# Tuning a nanobody against a putative glutaredoxin

The target was a putative glutaredoxin from Candidatus Dojkabacteria, possibly a single domain of the full protein.

Target sequence: MNVRDDITKITMYSTSWCGDCVRARMFFDRFKIDYIEVDIEEQPDAEMVMRQLSGGRRSVPTIHIEYKDNAPADLLIEPDFNELAKTFLL

Starting nanobody: QVQLVESGGGLVQAGDSLRLSCAASGRTFSGLNMGWFRQAPGKERERVASILAINGVADYADSVKGRFTISRDNAKRTLYLQMNTLKPEDTAVYYCAARLRGRRAYWGQGTQVTVSS

Predicted complex (target, then binder):
Amino acid sequence: MNVRDDITKITMYSTSWCGDCVRARMFFDRFKIDYIEVDIEEQPDAEMVMRQLSGGRRSVPTIHIEYKDNAPADLLIEPDFNELAKTFLL
Amino acid sequence: QVQLVESGGGLVQAGDSLRLSCAASGRTFSGLNMGWFRQAPGKERERVASILAINGVADYADSVKGRFTISRDNAKRTLYLQMNTLKPEDTAVYYCAARLRGRRAYWGQGTQVTVSS
């Protein structure tokens, strides 16, 4: 499986103890996908930014994906492996 | 496949309102992340407004906040952009775009909006 080549930025809002966050980290590491992790308990205002993206929900991980050419972004909320694979793999 | 057809562009005067429509064909509409984008001559295409499939949350470029409203009608399979208080700097070709999560984006052919002073 090949990683898609049209992503410009991945931001994962997470906590250090979140099991679903661990799954996402393992997925990104396995497929060598670069991402920015933002711990919502450690960074000022990070939870507020995440909740603005999610429409008010406090859910981790929340993963925001930006694409080339300003194409419409994706937002994943608590994705499982299938959702991660469908999103990032060709 | 998703096909997108924009309509509603035209020539208007500053201060006028205009409503753009984007009709989407294909089986999946409610799952599409969608948006309106515009490109003025000599400039790069910029995001105007977007709406997420997962939660319906809209986001706007700073230059259009308070003037433009994105909305969608799942039953009519149509995305809208209500543009109020139009300015000459809003002159551009406006594109509808859609992405089913994890897929490539689909783009419409664009509709010209021209705002005269």
């Amino acid at each position: 499986m090949n990683v898609r080549d049209d992503i410009t930025k991945i931001t994962m809002y997470s906590t250090s103890w979140c099991g679903d966050c661990v799954r996402a980290r393992m997925f990104f590491d396995r497929f060598k996908i670069d991402y920015i992790e933002v711990d919502i308990e450690e960074q000022p205002d990070a939870e507020m930014v995440m909740r603005q993206l999610s429409g008010g929900r406090r859910s981790v991980p929340t993963i925001h994906i930006e694409y080339k050419d300003n194409a419409p972004a994706d937002l994943l909320i608590e994705p499982d492996f299938n959702e991660l694979a469908k999103t990032f793999l060709l | 496949q998703v096909q997108l057809v924009e309509s509603g562009g035209g020539l208007v005067q500053a201060g006028d309102s205009l409503r753009l429509s984007c009709a989407a064909s294909g089986r999946t509409f409610s799952g599409l992340n969608m948006g309106w984008f515009r490109q003025a001559p000599g400039k790069e295409r910029e995001r105007v407004a977007s709406i997420l499939a997962i939660n319906g949350v809209a986001d706007y470029a700073d230059s259009v906040k308070g003037r433009f409203t994105i909305s969608r009608d799942n039953a009519k399979r149509t995305l809208y952009l209500q543009m109020n208080t139009l300015k000459p700097e809003d002159t551009a070709v406006y594109y509808c775009a859609a992405r089913l999560r994890g897929r490539r984006a689909y783009w419409g052919q664009g509709t010209q909006v021209t705002v005269s002073s």

The site centred on the target's Asp74–Ile77 strand and the loop leading into it, which included Pro72 and Ala73. Around these lay Arg4, Asp6 and Tyr67, with helices contributing Leu53, Ser54, Glu83, Lys86 and Thr87.

All structures and outcomes here were computed, and none was confirmed by experiment. Numbering is sequential along each chain rather than by an antibody scheme. Each step was made on, and compared with, the best design so far, called the template. The first template was the starting nanobody, which the model could not place reliably on the target.

## Step 1: A97W

According to the structural model, A97W decreased binding. It replaced a methyl group at the base of CDR3 with a bulky indole, but neither design docked convincingly, so no contact explained the loss.

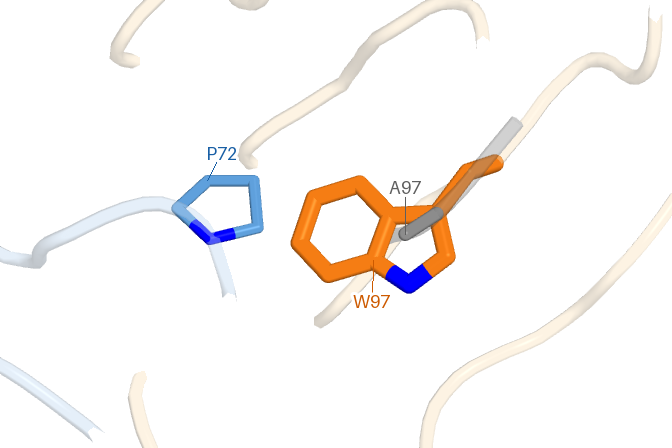
A97W beside target Pro72, with the old side chain gray, the new one orange and the target's residues blue. Each close-up shows one of several predicted models, with close polar atoms joined by dashes; the text follows the consensus of the predictions, so the two can differ.

## Step 2: N33A/A97L/G102I

With N33A/A97L/G102I installed, the nanobody was predicted to be an inferior binder. CDR1 lost an amide and CDR3 gained two branched hydrophobic side chains, yet no definite binding mode emerged.

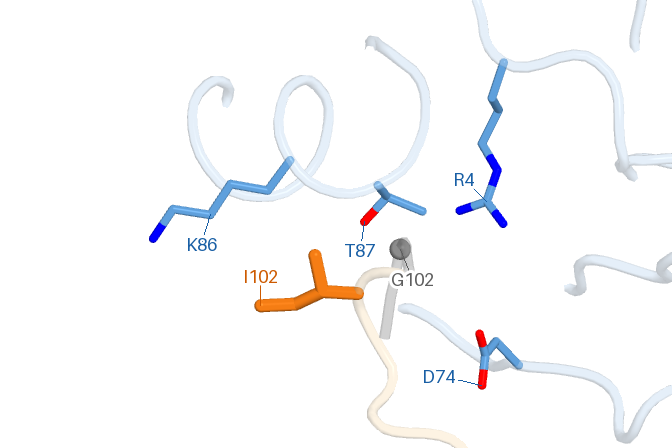
G102I with target Arg4, Asp74, Lys86 and Thr87.

## Step 3: N55F/R99Y/G102N

In a word, the prediction for N55F/R99Y/G102N was worse. Aromatic rings in CDR2 and CDR3, with an amide in place of a flexible glycine, left the nanobody's placement unresolved.

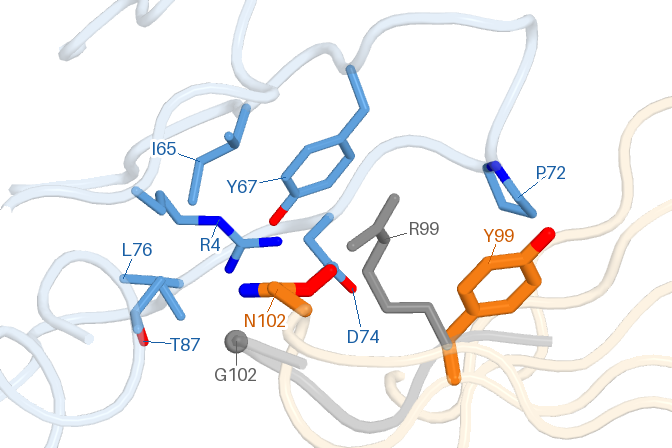
G102N and R99Y with target Arg4, Tyr67, Pro72 and Asp74.

## Step 4: A98N

A98N left modelled binding about the same. The new CDR3 amide only grazed target Pro72, which has little to offer a polar side chain, and the starting design remained the template.

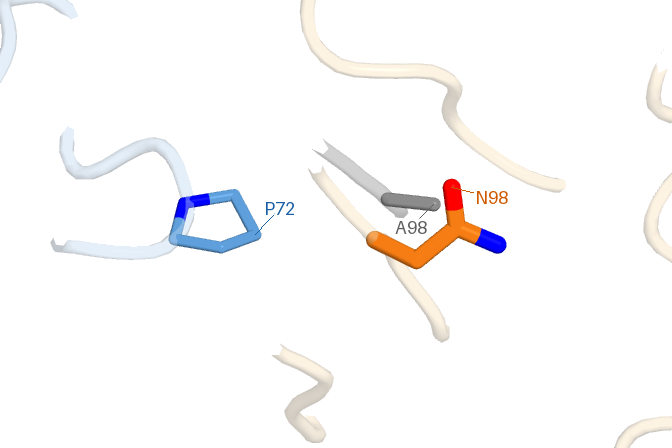
A98N beside target Pro72.

## Step 5: G102Y

With G102Y in place, a poorer binder was expected. A large ring may have restricted CDR3 where glycine allowed freedom, although there was no trustworthy complex in which to check that.

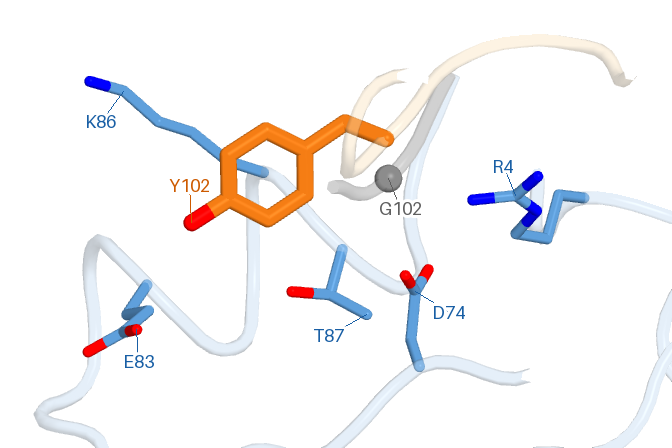
G102Y with target Arg4, Asp74, Glu83, Lys86 and Thr87.

## Step 6: L52F

If I had to sum up the prediction for L52F, it would be better. The nanobody now had a defined position, with Phe52 of CDR2 lying against target Ala73, Asp74 and Leu75. A broad, flat ring plausibly covered this stretch better than leucine could.

This design became the template. Its CDR3 met the charged part of the site, with salt bridges from Arg99 to target Asp6 and from Arg101 to target Glu83.

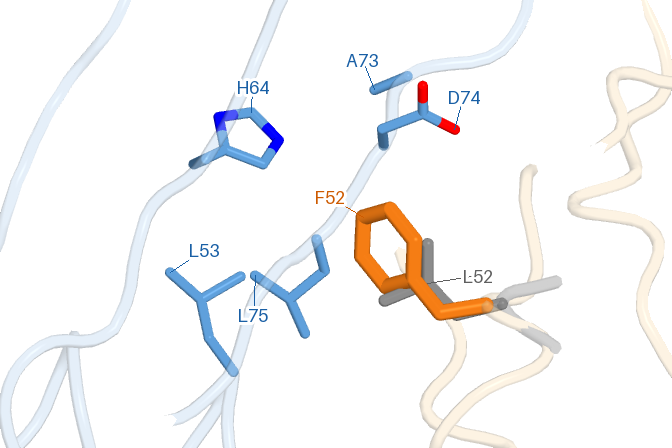
L52F with target Leu53, His64, Ala73, Asp74 and Leu75.

## Step 7: N33S/I54S/R99Q

According to the model, N33S/I54S/R99Q reduced binding. The binder's Ser33 kept a hydrogen bond to target Asp74 but lost the one to the Ala73 backbone. Its Ser54 traded packing against target Leu75 and Ile77 for a hydrogen bond to the Leu75 backbone, while its Gln99 gave up the bridge to target Asp6. Binder Arg101 also lost packing, so the cost could not be assigned to one mutation.

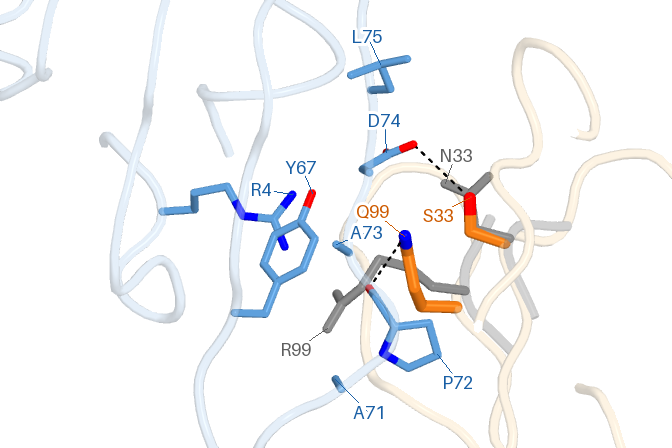
R99Q and N33S with target Arg4, Tyr67, Pro72, Ala73 and Asp74.

## Step 8: F52L/I54L/R101P

F52L/I54L/R101P gave a far inferior binder in the prediction, with no reliable docking. The mutations removed the Phe52 ring, reshaped the side chain facing target Leu75 and Ile77, and replaced the arginine paired with target Glu83. Step 6 made the reversion at 52 a likely contributor, though proline could also have distorted CDR3.

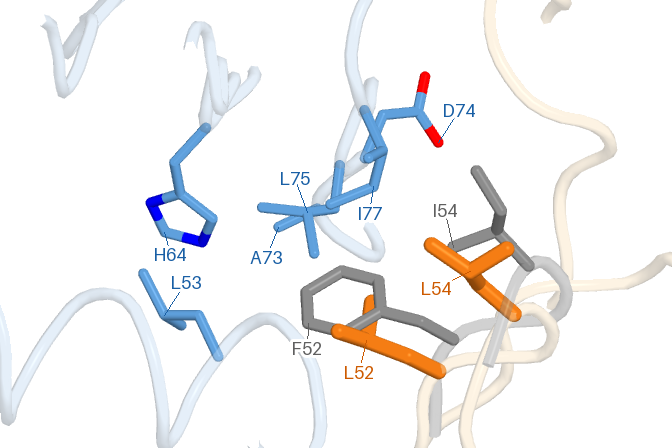
F52L and I54L with target Leu53, Ala73, Asp74, Leu75 and Ile77.

## Step 9: A98V/R99W/R101K

The computed verdict on A98V/R99W/R101K was far worse, and the binding mode dissolved. Tryptophan could not replace the charge that binder Arg99 offered target Asp6. Lysine kept the charge at 101 but lacked the flat guanidinium group, which may have mattered against target Asp74, Leu76 and Glu83.

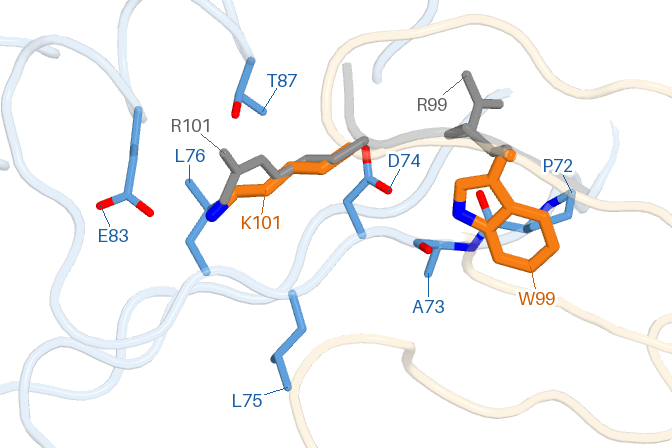
R101K and R99W laid onto the template's pose, with target Pro72, Asp74, Leu76 and Glu83.

## Step 10: A105S

In the model, A105S left binding essentially unaffected. Alanine and serine both just brushed target Ala71 and Pro72, suggesting a peripheral CDR3 position. The template kept its alanine.

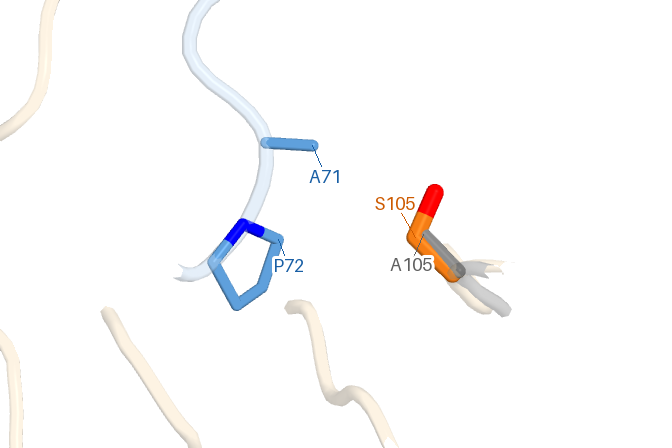
A105S beside target Ala71 and Pro72.

## Step 11: N33S

With N33S alone, the nanobody was predicted to bind less well. Asparagine had hydrogen-bonded to both target Asp74 and the Ala73 backbone, whereas the shorter serine reached only Asp74. CDR2 gained some packing, but binder Arg101 stopped packing against target Asp74 and Glu83, and binder Gly102 lost its backbone hydrogen bond to target Arg4.

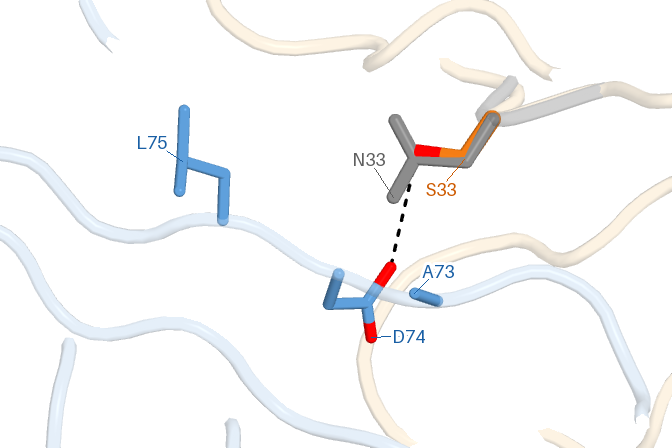
N33S with target Ala73, Asp74 and Leu75.

## Step 12: N33R/N55T/A105S

Put briefly, N33R/N55T/A105S was modelled as far worse, and no dependable complex remained. The binder lost both asparagines that had bonded to the target backbone, at Ala73 and Leu53. Arginine may have been too long for position 33 despite the nearby target Asp74, but it was not tested alone.

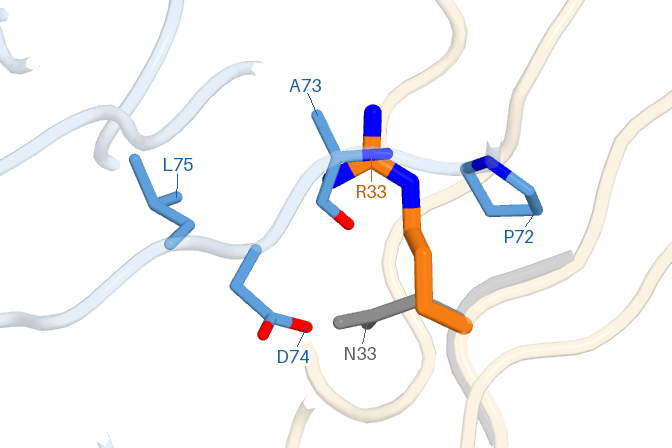
N33R laid onto the template's pose, with target Pro72, Ala73, Asp74 and Leu75.

## Step 13: N33D

According to the model, N33D weakened binding. Aspartate still rested against target Asp74, but both of asparagine's hydrogen bonds disappeared. With size nearly unchanged, the likely causes were the missing donor and the meeting of two negative charges.

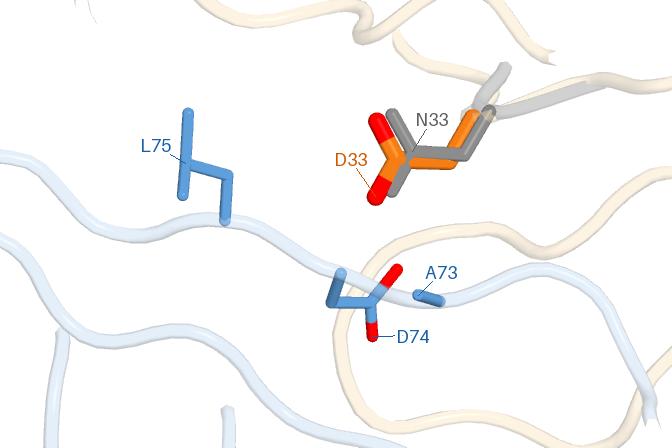
N33D with target Ala73, Asp74 and Leu75.

## Step 14: R99Q/R101E/R103Q

Carrying R99Q/R101E/R103Q, the nanobody was expected to be a much poorer binder, and its position became uncertain. Stripping these arginines from CDR3 removed the partners of target Asp6 and Glu83. The new Glu101 may also have been repelled by target Asp74 and Glu83.

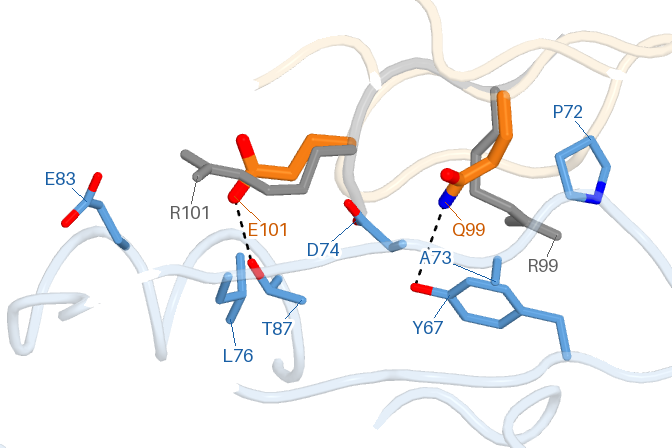
R99Q and R101E with target Tyr67, Pro72, Asp74 and Glu83.

## Step 15: N55S/R99H/R103Y

My summary of the prediction for N55S/R99H/R103Y would be far worse. The model found no convincing arrangement. Histidine, shorter and mostly neutral, was unlikely to preserve the bridge to target Asp6, and serine may have fallen short of the target's Leu53 backbone.

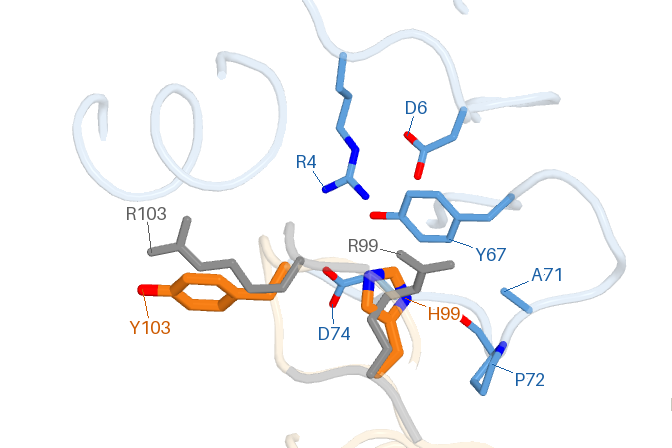
R99H and R103Y with target Arg4, Asp6, Tyr67 and Pro72.

## Step 16: R99Y/G102S/R103Y

R99Y/G102S/R103Y sharply decreased modelled binding and left no settled complex. In the template, the backbones of Gly102 and Arg103 had hydrogen-bonded to target Arg4. Replacing them may have reshaped the loop, while tyrosine at 99 removed the charge facing target Asp6.

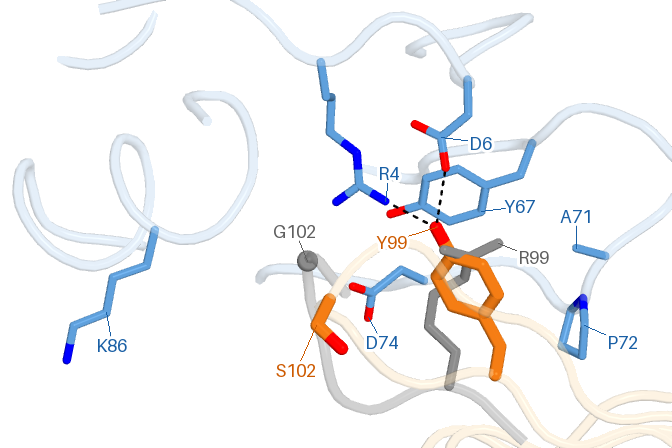
R99Y and G102S with target Arg4, Asp6, Tyr67, Asp74 and Lys86.

## Step 17: R99Q/L100E/A105S

With R99Q/L100E/A105S installed, the nanobody was predicted to be a superior binder. Its Gln99 lay against target Tyr67 and Pro72, giving up the Asp6 salt bridge but also removing a positive charge beside target Arg4. Binder Glu100 made no persistent contact, and Ser105 stayed peripheral.

Elsewhere, binder Phe52 reached target Leu53, Asn33 traded its bond to the target's Ala73 backbone for packing, and Arg101 lost some packing. Reduced repulsion may have helped, but R99Q had also appeared in two losing designs, so it could not take sole credit. All three mutations entered the template.

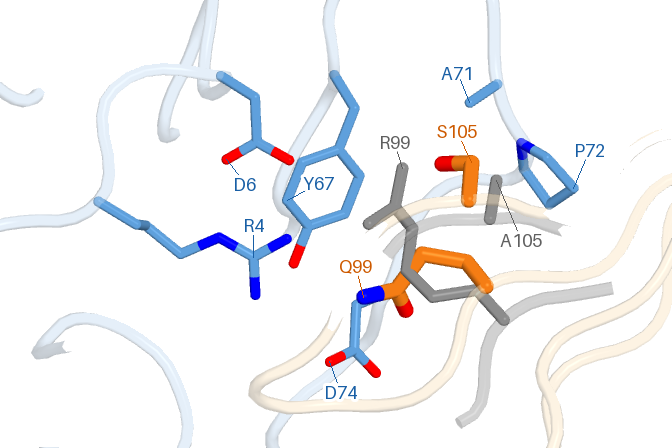
R99Q and A105S with target Arg4, Asp6, Tyr67, Ala71 and Pro72.

## Step 18: N33S/A53S/N55T

In a word, N33S/A53S/N55T was computed to be worse. Binder Ser33 held on to target Asp74, which the new Ser53 scarcely reached. Binder Thr55 exchanged a hydrogen bond to the target's Leu53 backbone for packing against target Ser54. In CDR3, Gln99 gained hydrogen bonds, but Arg101 lost contact with target Lys86 and its bond to Thr87, and Arg103 lost its backbone bond to target Arg4.

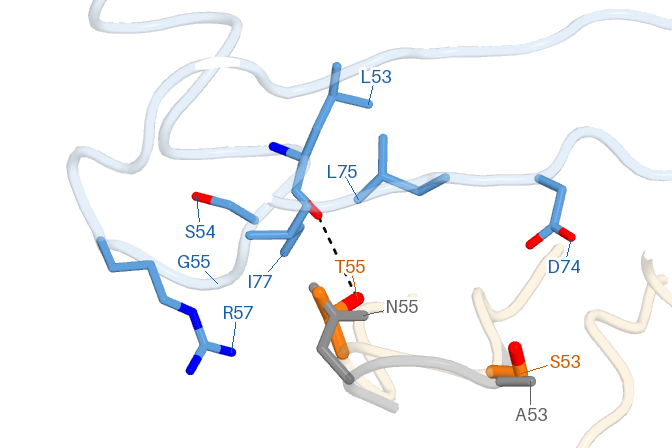
N55T and A53S with target Leu53, Ser54, Asp74 and Ile77.

## Step 19: N33S/I54S/N55T

According to the model, N33S/I54S/N55T increased binding, and the mutations were kept. Binder Ser54 hydrogen-bonded to the target's Leu75 backbone, Thr55 lay against target Ser54 and Ile77, and binder Val57 reached target Gly55.

CDR3 gained and lost the same contacts as in step 18, and the two variants differed only at binder positions 53 and 54. The small serine may have let Thr55 take over isoleucine's contact with target Ile77, although keeping binder Ala53 could also have mattered.

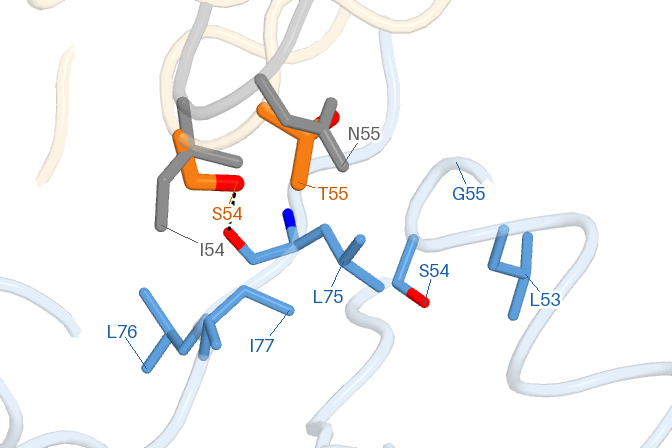
N55T and I54S with target Ser54, Gly55, Leu75 and Ile77.

## The design with N33S/L52F/I54S/N55T/R99Q/L100E/A105S

The best design combined steps 6, 17 and 19. It was predicted to bind far better than the start, with moderate confidence in its interface.

Final nanobody: QVQLVESGGGLVQAGDSLRLSCAASGRTFSGLSMGWFRQAPGKERERVASIFASTGVADYADSVKGRFTISRDNAKRTLYLQMNTLKPEDTAVYYCAAQERGRRSYWGQGTQVTVSS

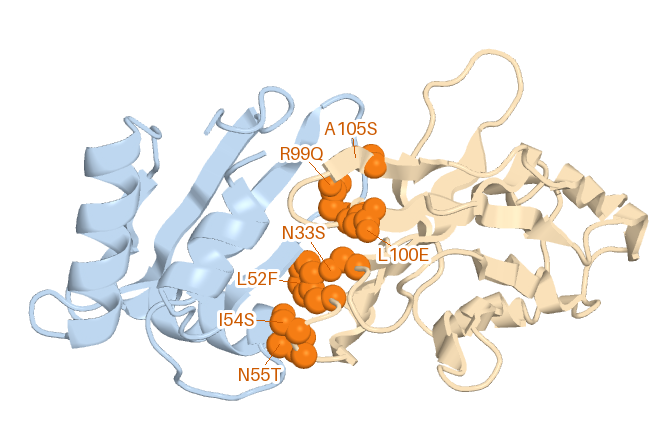
The final complex, with the target pale blue, the binder pale orange and the side chains that differ from the start as orange spheres.

## What this target wants from a binder

The predictions favored a binder that covered the target's Pro72–Ile77 stretch with both packing and backbone hydrogen bonds. The clearest preference was for phenylalanine at binder position 52, the only gain isolated by a single mutation. Small hydroxyl side chains suited positions 33, 54 and 55 in combination. Ser33 hurt when tried alone, and perhaps became affordable once asparagine's bond to target Ala73 was already gone.

In CDR3, the favored arrangement put neutral Gln99 against target Arg4, Tyr67 and Pro72, with the backbone of binder Glu100 also bonding to that arginine. It retained Arg101, which ended up bridging to target Asp74, and Gly102, whose backbone bonded to target Lys86 and Thr87. The binder's small Ala97 and framework Phe37 and Trp107 covered the target's Asn70–Pro72 loop.

The predictions argued against aspartate at binder position 33, bulk at 97 and replacing Gly102. Arginine at 33, aromatic rings at 99 and replacements of Arg101 also looked worth avoiding, though these were only ever tested alongside other mutations.